# Designing a minibinder for a Myxococcota STAS domain

The target is a STAS domain-containing protein from Myxococcota.

Target sequence: MHFSQVPSAFESSLDHDVDVDPGREAILRVALRGFIDAGMLRERLEGLAVRIDRRRPDAVLVDLRHVAGYGPGTPTLARDGLALARRAGVRRVALLVSSSVVRIAAQLLARNLDLELRCFPSEPAARRWLAVVDTSN

Starting binder sequence: SGIEKKLRKLKKRLEEEAYKTMEELNKEEDPEEAKRLARKIVELLMEIEGIDAYLAGEPPDFAMPYELMEIVN

Co-folded model of the target and the binder:
């Protein structure tokens, strides 16, 4: 939680176009920025649920590199979102993060959800992992 | 500074311990040991966040690690 000093002028946006190229048809890309409060995250997850159900992506790529902080209740919502994605067939989630706390927190949130979650500092590394099918699961 | 260098080194060790403890938790079948491991992870995250806040010159914010404990217990 990093909102104690951050002005309320943060900007939040969601970029969740499905990234389609030859050989990888179902990666949903989501980008968040600014301060992420629970109300905004809930609305974004509701919209993502519709897109996930319609497009049935195999993987989700979440860019958190420009997030300034997380409001109360967002870890619970994030776990709910991961569980929803898994029920809809998502098998891999790649996070673009730089914060060690967020990386470790994400591993806790994914515990026992039967999906692979990994954190990367760069988008190319994440996309390479999402493209590889030589590992179990 | 020398203090900052020592704190970054400590942070790296705490991160390694947190990941190691997470691997142990993922394999643990005993509910009481799992609770102990999860609590240890949260404590490590609090220490890491404290180091990051000190290096940034800001007070630490522990809300997210405490919420994580509720989720994983």
């Amino acid at each position: 939680m990093h909102f104690s000093q951050v002005p309320s002028a943060f900007e939040s946006s969601l970029d969740h176009d499905v990234d389609v190229d030859p050989g990888r048809e179902a990666i949903l890309r989501v980008a968040l920025r600014g301060f992420i409060d629970a109300g905004m995250l809930r609305e974004r997850l509701e919209g993502l649920a519709v897109r996930i159900d319609r497009r049935r992506p195999d993987a989700v790529l979440v860019d958190l590199r420009h997030v300034a902080g997380y409001g109360p209740g967002t870890p619970t919502l994030a776990r709910d979102g991961l569980a929803l994605a898994r029920r809809a067939g998502v098998r891999r989630v790649a996070l673009l993060v730089s914060s060690s706390v967020v990386r470790i927190a994400a591993q806790l949130l994914a515990r026992n959800l039967d999906l692979e979650l990994r954190c990367f500092p760069s988008e190319p590394a994440a996309r390479r992992w999402l493209a590889v099918v030589d590992t179990s699961n | 500074s020398g203090i900052e260098k020592k704190l970054r080194k400590l942070k790296k060790r705490l991160e390694e311990e947190a990941y190691k403890t997470m691997e142990e938790l993922n394999k643990e079948e005993d509910p009481e040991e799992a609770k102990r491991l999860a609590r240890k992870i949260v404590e490590l995250l609090m220490e890491i966040e404290g180091i990051d806040a000190y290096l940034a010159g800001e007070p630490p914010d522990f809300a997210m690690p405490y919420e994580l404990m509720e989720i994983v217990n």

All structures and binding outcomes here are computational predictions, and none has been measured.

## Contacts along the three binder helices

Q: What does E15D/L45F/E49D/M64D do to the starting binder?

A: Predicted affinity is far lower, so the starting binder remains the parent sequence, the design to beat. In it, E15 hydrogen-bonds to target S100, L45 packs against target V101 and I104, E49 grazes V101, and M64 rests on target P75. The candidate cannot be placed reliably on the target. A shorter reach at 15, crowding at 45 or charge against proline at 64 could each contribute.

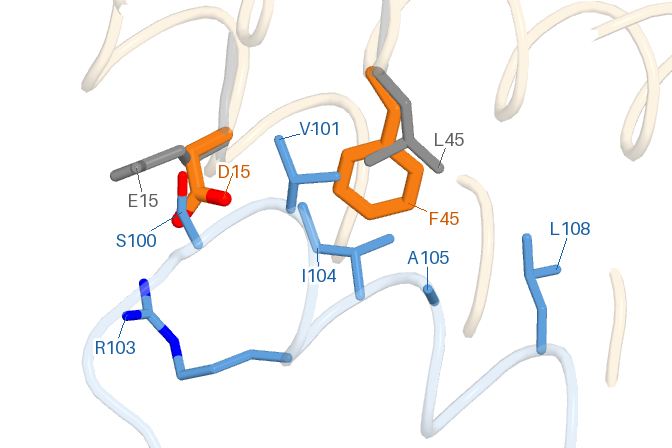
L45F and E15D overlaid on the parent's pose near target S100, V101 and I104, with old side chains gray, new ones orange and target residues blue. Dashes in these pictures mark polar contacts in a single prediction; a bond that most other predictions lack is treated as absent in the text.

Q: How does E58D/A63G/E67D/L68A fare?

A: It is expected to hurt badly, and its binding position is uncertain. Binder E58 and A63 make no lasting contact, but E67 lies against target P72 and P75 and hydrogen-bonds to the G73 backbone. Binder L68 covers target A105, L108 and L109. Alanine probably leaves that hydrophobic patch underfilled, while glycine may loosen helix 3.

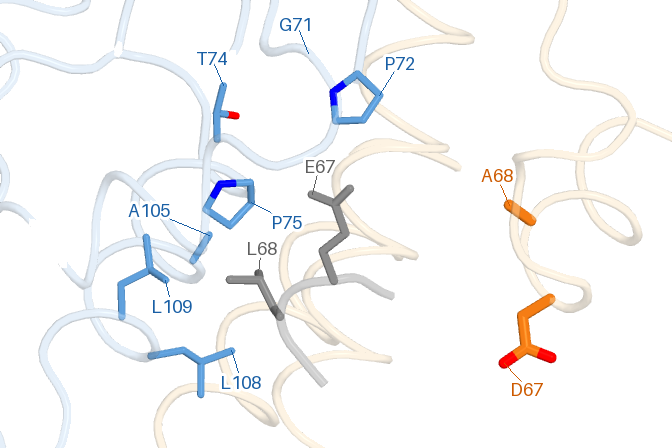
E67D and L68A overlaid on the parent's pose beside target P72, P75, A105, L108 and L109.

Q: What happens with I71V alone?

A: Predicted affinity falls sharply. Binder I71, on helix 3, nestles among target P75, T76, R79 and L109, whereas the valine candidate finds no dependable pose. Valine is just one carbon smaller, suggesting that this site is sensitive to side-chain reach.

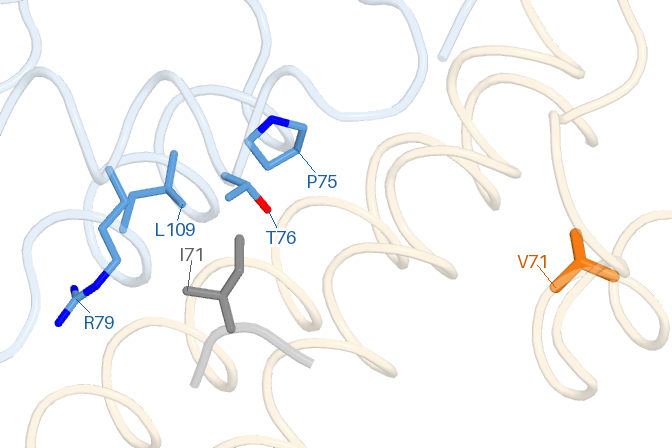
I71V overlaid on the parent's pose among target P75, T76, R79 and L109.

Q: What about I41V/A63E?

A: This pair is expected to hurt greatly, with no clear binding arrangement. Binder I41 reaches from helix 2 to target L108, and valine may fall short. Glutamate adds charge where binder A63 had no regular partner. Either mutation could be responsible.

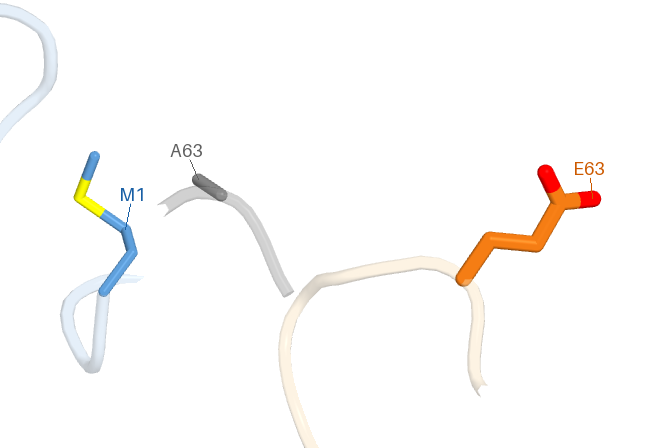
A63E overlaid on the parent's pose, with target M1 drawn.

## Around the target helix from S100 to L109

Q: What comes of M22L/E49H?

A: Predicted affinity is higher, and this candidate becomes the parent sequence. On helix 1, binder M22 touched target Q107 and L108, while L22 keeps only Q107. Binder H49, like the glutamate before it, only brushes target V101.

Elsewhere, binder L45 gains target A105, but binder A18 and V72 lose their packing and L25 loses a backbone hydrogen bond to target R111. These contacts do not readily explain the gain.

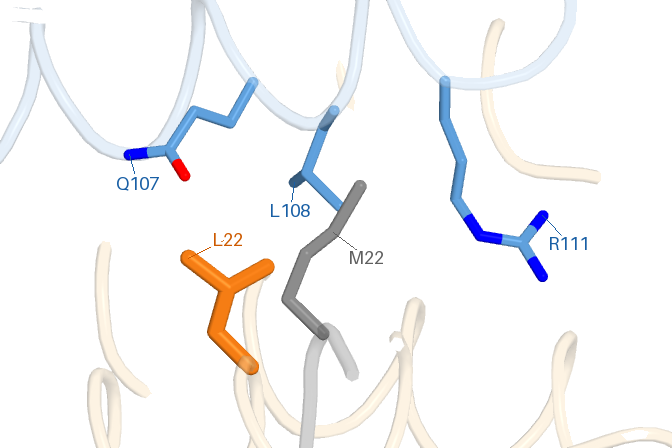
M22L beside target Q107, L108 and R111.

Q: How does I41Y/D61I compare with this parent?

A: Predicted affinity is much lower. Binder Y41 keeps isoleucine's contact with target L108, adds packing on I104 and hydrogen-bonds to the I104 backbone. Loop position 61, which skimmed target F35 and Y70, now skims only Y70.

Binder L68 and V72 pick up target L108, but E15 loses packing on target S100, and Y19 loses target R103 and I104. The bulky ring may gain its contacts by displacing helix 1.

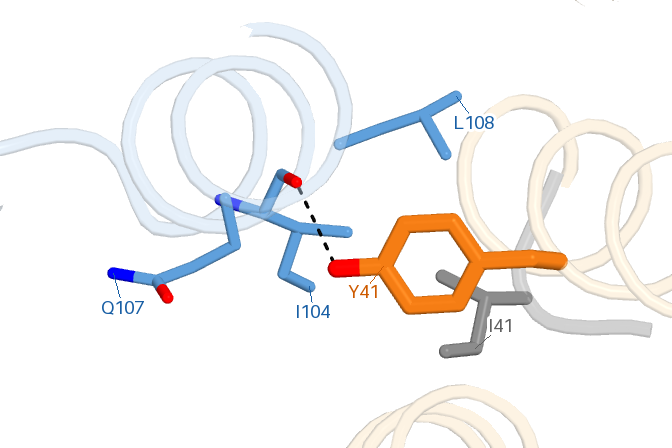
I41Y beside target I104, Q107 and L108.

## Helix 3 and the target's P72–R79 stretch

Q: What is the effect of M64Q/I71V?

A: It is expected to hurt. The more polar Q64 gives up methionine's contact with target P75. Binder V71 also loses P75, though it keeps target L109 and reaches T76 and R79, and binder V72 regains target L108. Uncovering the proline's nonpolar ring is a plausible cost.

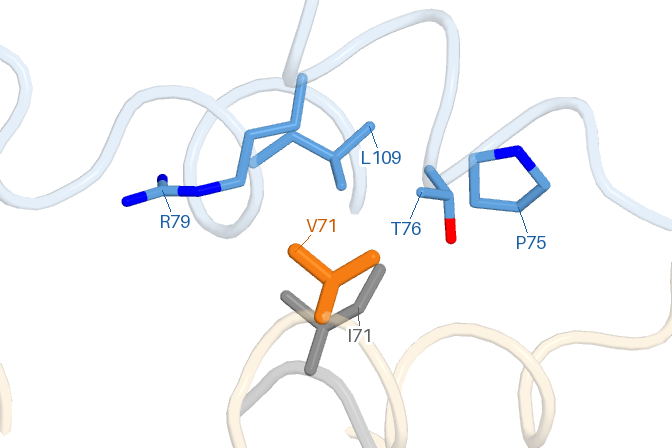
I71V among target P75, T76, R79 and L109.

Q: And L25R/E67H?

A: Predicted affinity drops steeply. Binder R25 keeps leucine's packing on target R111 and adds L108, but brings a positive charge close to R111. Binder H67 preserves glutamate's contacts with target P72, P75 and the G73 backbone, and also packs on G73. Repulsion between the arginines is the likelier culprit, although neither mutation is tested alone.

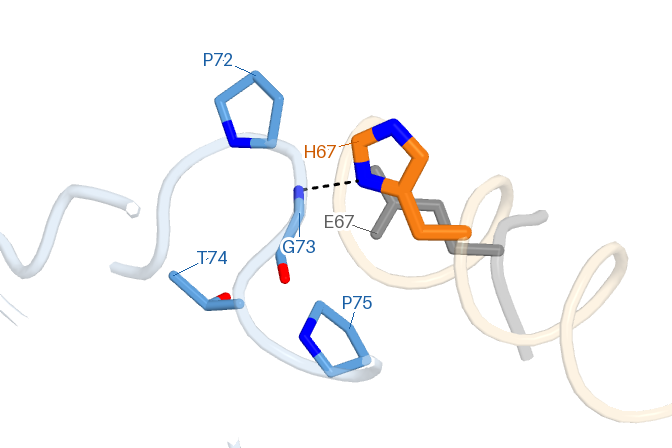
E67H beside target P72, G73, T74 and P75.

## Target S100 and the neighboring hydrophobic patch

Q: Where does E15R/L25V/L45Y/L68F lead?

A: It is expected to hurt severely, and the model cannot settle on a pose. In the parent, E15 hydrogen-bonds to target S100 and L25 leans on target R111. Binder L45 covers target V101, I104 and A105, and L68 covers A105 and L109. Aromatic rings may overfill the space these leucines occupy, and arginine cannot accept a hydrogen bond as glutamate does.

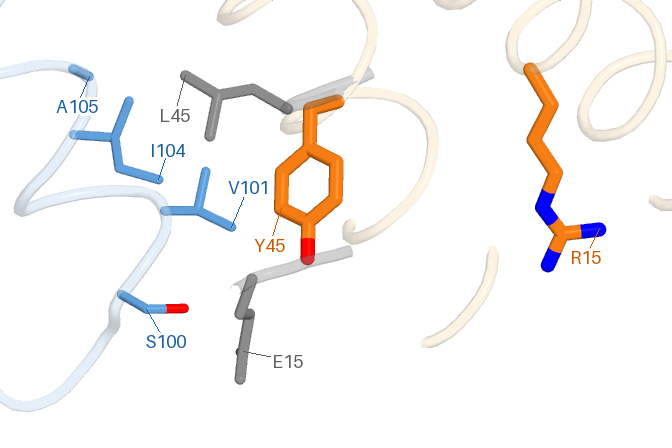
L45Y and E15R near target S100, V101, I104 and A105.

Q: What does E15N/L68F do?

A: Predicted affinity is far lower, again without a trustworthy pose. Asparagine may be too short to reach target S100, and phenylalanine may fit poorly against target A105 and L109. The two effects cannot be separated.

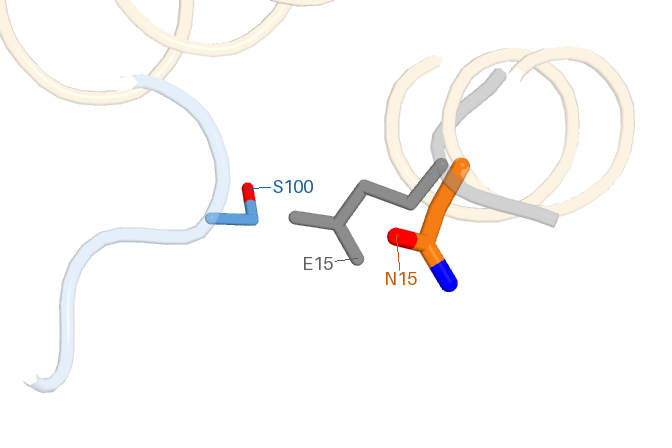
E15N overlaid on the parent's pose near target S100.

## The target's glycine–proline loop and the site beside it

Q: What happens with A63T?

A: Predicted affinity is much higher, and the mutation joins the parent sequence. Where alanine had no stable contact, binder T63 packs against target P72. Its small, branched side chain seems to bridge a gap to the proline ring. With only one mutation, the credit is clear.

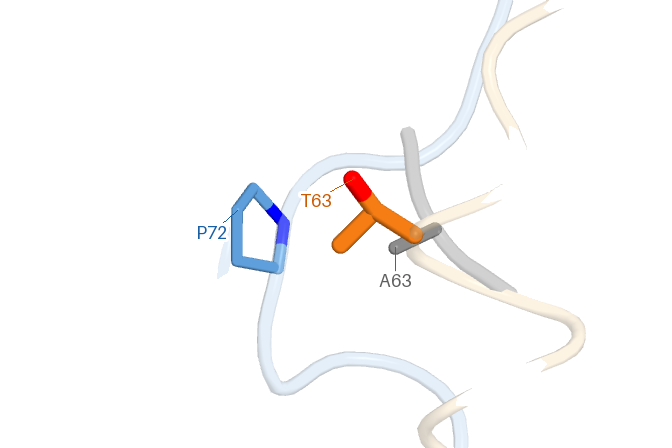
A63T beside target P72.

Q: How does K11S/I71H do?

A: It is expected to hurt considerably. Binder S11 loses lysine's faint contact with target S100. Binder H71 hydrogen-bonds to target T76 and R79 and still packs on R79, but loses isoleucine's packing on P75, T76 and L109. Polar bonds appear to be a poor substitute for nonpolar coverage here.

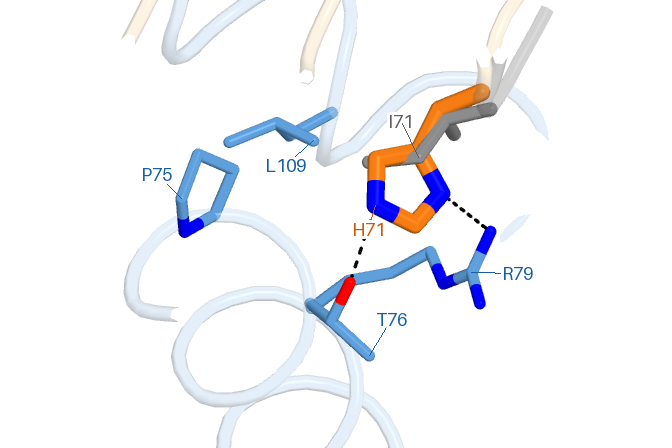
I71H among target P75, T76, R79 and L109.

Q: What about I71L?

A: Predicted affinity is about the same, and the parent keeps I71. Leucine holds target P75 and T76 while letting go of R79 and L109. Matching isoleucine's size and hydrophobicity may matter more than reproducing every contact.

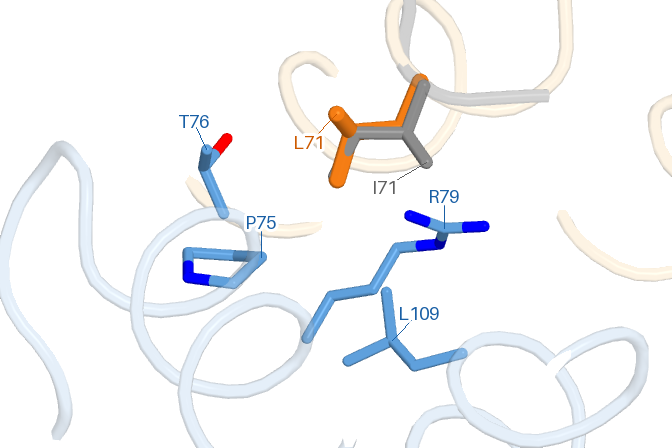
I71L among target P75, T76, R79 and L109.

Q: What comes of Y19E/E32K/E67S/I71M?

A: This set is expected to help, and all four mutations enter the parent sequence. Binder E19 turns tyrosine's hydrogen bond with target R103 into a salt bridge and still packs on I104. Position 32 stays clear of the target. Binder S67 loses target P72 but keeps P75 and the G73 backbone hydrogen bond, while the long, flexible M71 retains all of isoleucine's partners.

Binder T63 also gains target G71, M64 gains Y70, and L68 regains L108. The salt bridge and a closer fit of helix 3 are plausible causes, but no mutation is isolated.

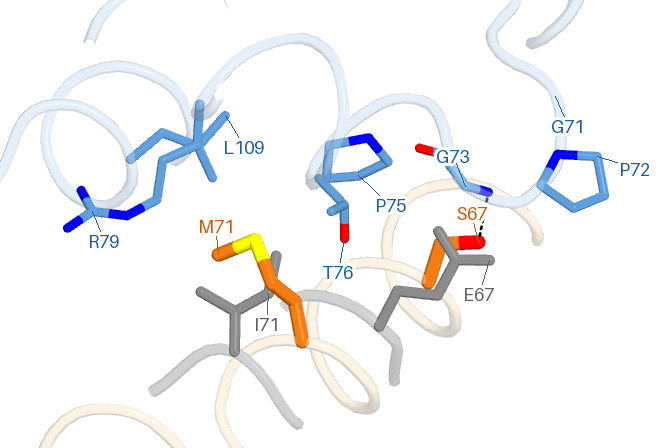
I71M and E67S near target G71, P72, G73, P75, T76, R79 and L109.

## Binder positions 64 and 29

Q: What does M64F change?

A: Predicted affinity is essentially unchanged, so M64 stays. Phenylalanine keeps methionine's contact with target Y70 and adds P75, V101 and A105. The ring evidently has room, but the contacts do not explain why it brings no benefit.

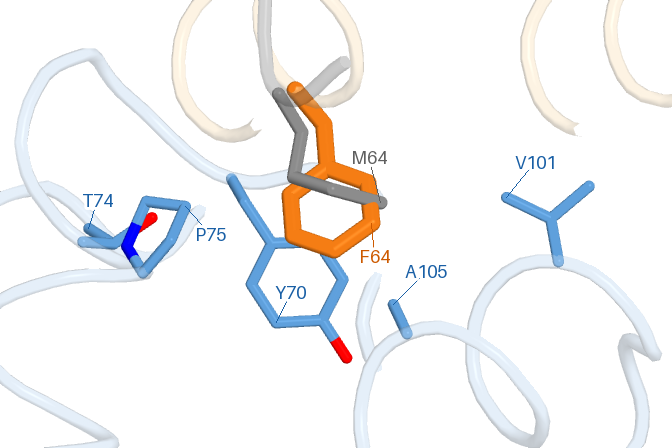
M64F among target Y70, T74, P75, V101 and A105.

Q: What does E29K change?

A: It is expected to make little difference, and the parent keeps E29. Neither side chain at this binder loop position regularly touches the target, which probably explains why reversing the charge is tolerated.

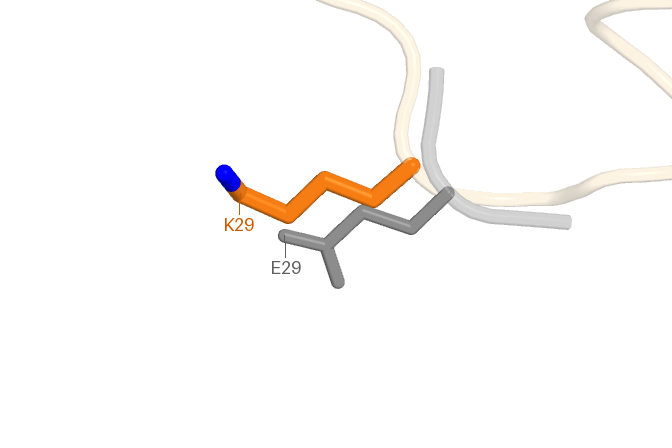
E29K, with no target residue close enough to draw.

## What this target wants from a binder

The best design carries Y19E/M22L/E32K/E49H/A63T/E67S/I71M. Its interface is modelled with confidence, and its predicted affinity is far higher than the starting binder's.

Final binder sequence: SGIEKKLRKLKKRLEEEAEKTLEELNKEEDPKEAKRLARKIVELLMEIHGIDAYLAGEPPDFTMPYSLMEMVN

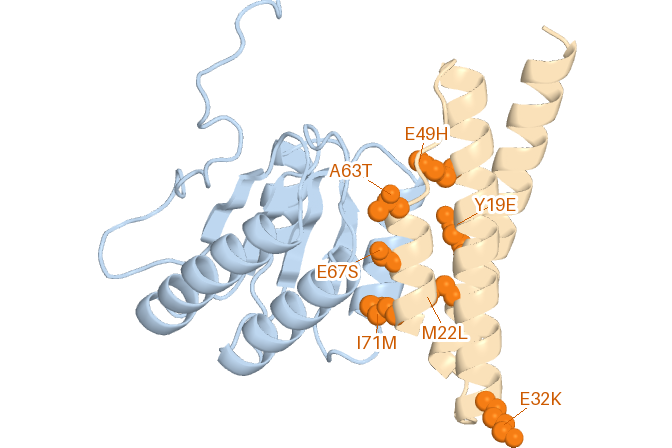
The final complex, with the target pale blue, the binder pale orange and side chains that differ from the start as orange spheres.

The predictions favor aliphatic side chains along the target helix. Binder A18, L22, I41, L45, I48 and L68 together cover target V101, I104, A105, L108 and L109. On helix 3, they favor threonine at 63 against target P72, the clearest single gain, and a sizeable nonpolar residue at 71: isoleucine, leucine or methionine. Position 64 accepts methionine or phenylalanine beside target Y70.

Around this core, the favored design pairs binder E15 with target S100, E19 with R103, and S67 with the G73 backbone, while L25 rests against R111.

The predictions argue against valine at 71. On weaker evidence, since these mutations come in groups, they also disfavor histidine at 71, aromatics at 41, 45 or 68, alanine at 68, polar residues at 64, replacing E15, and positive charge beside target R111. Additional contacts alone do not guarantee higher predicted affinity.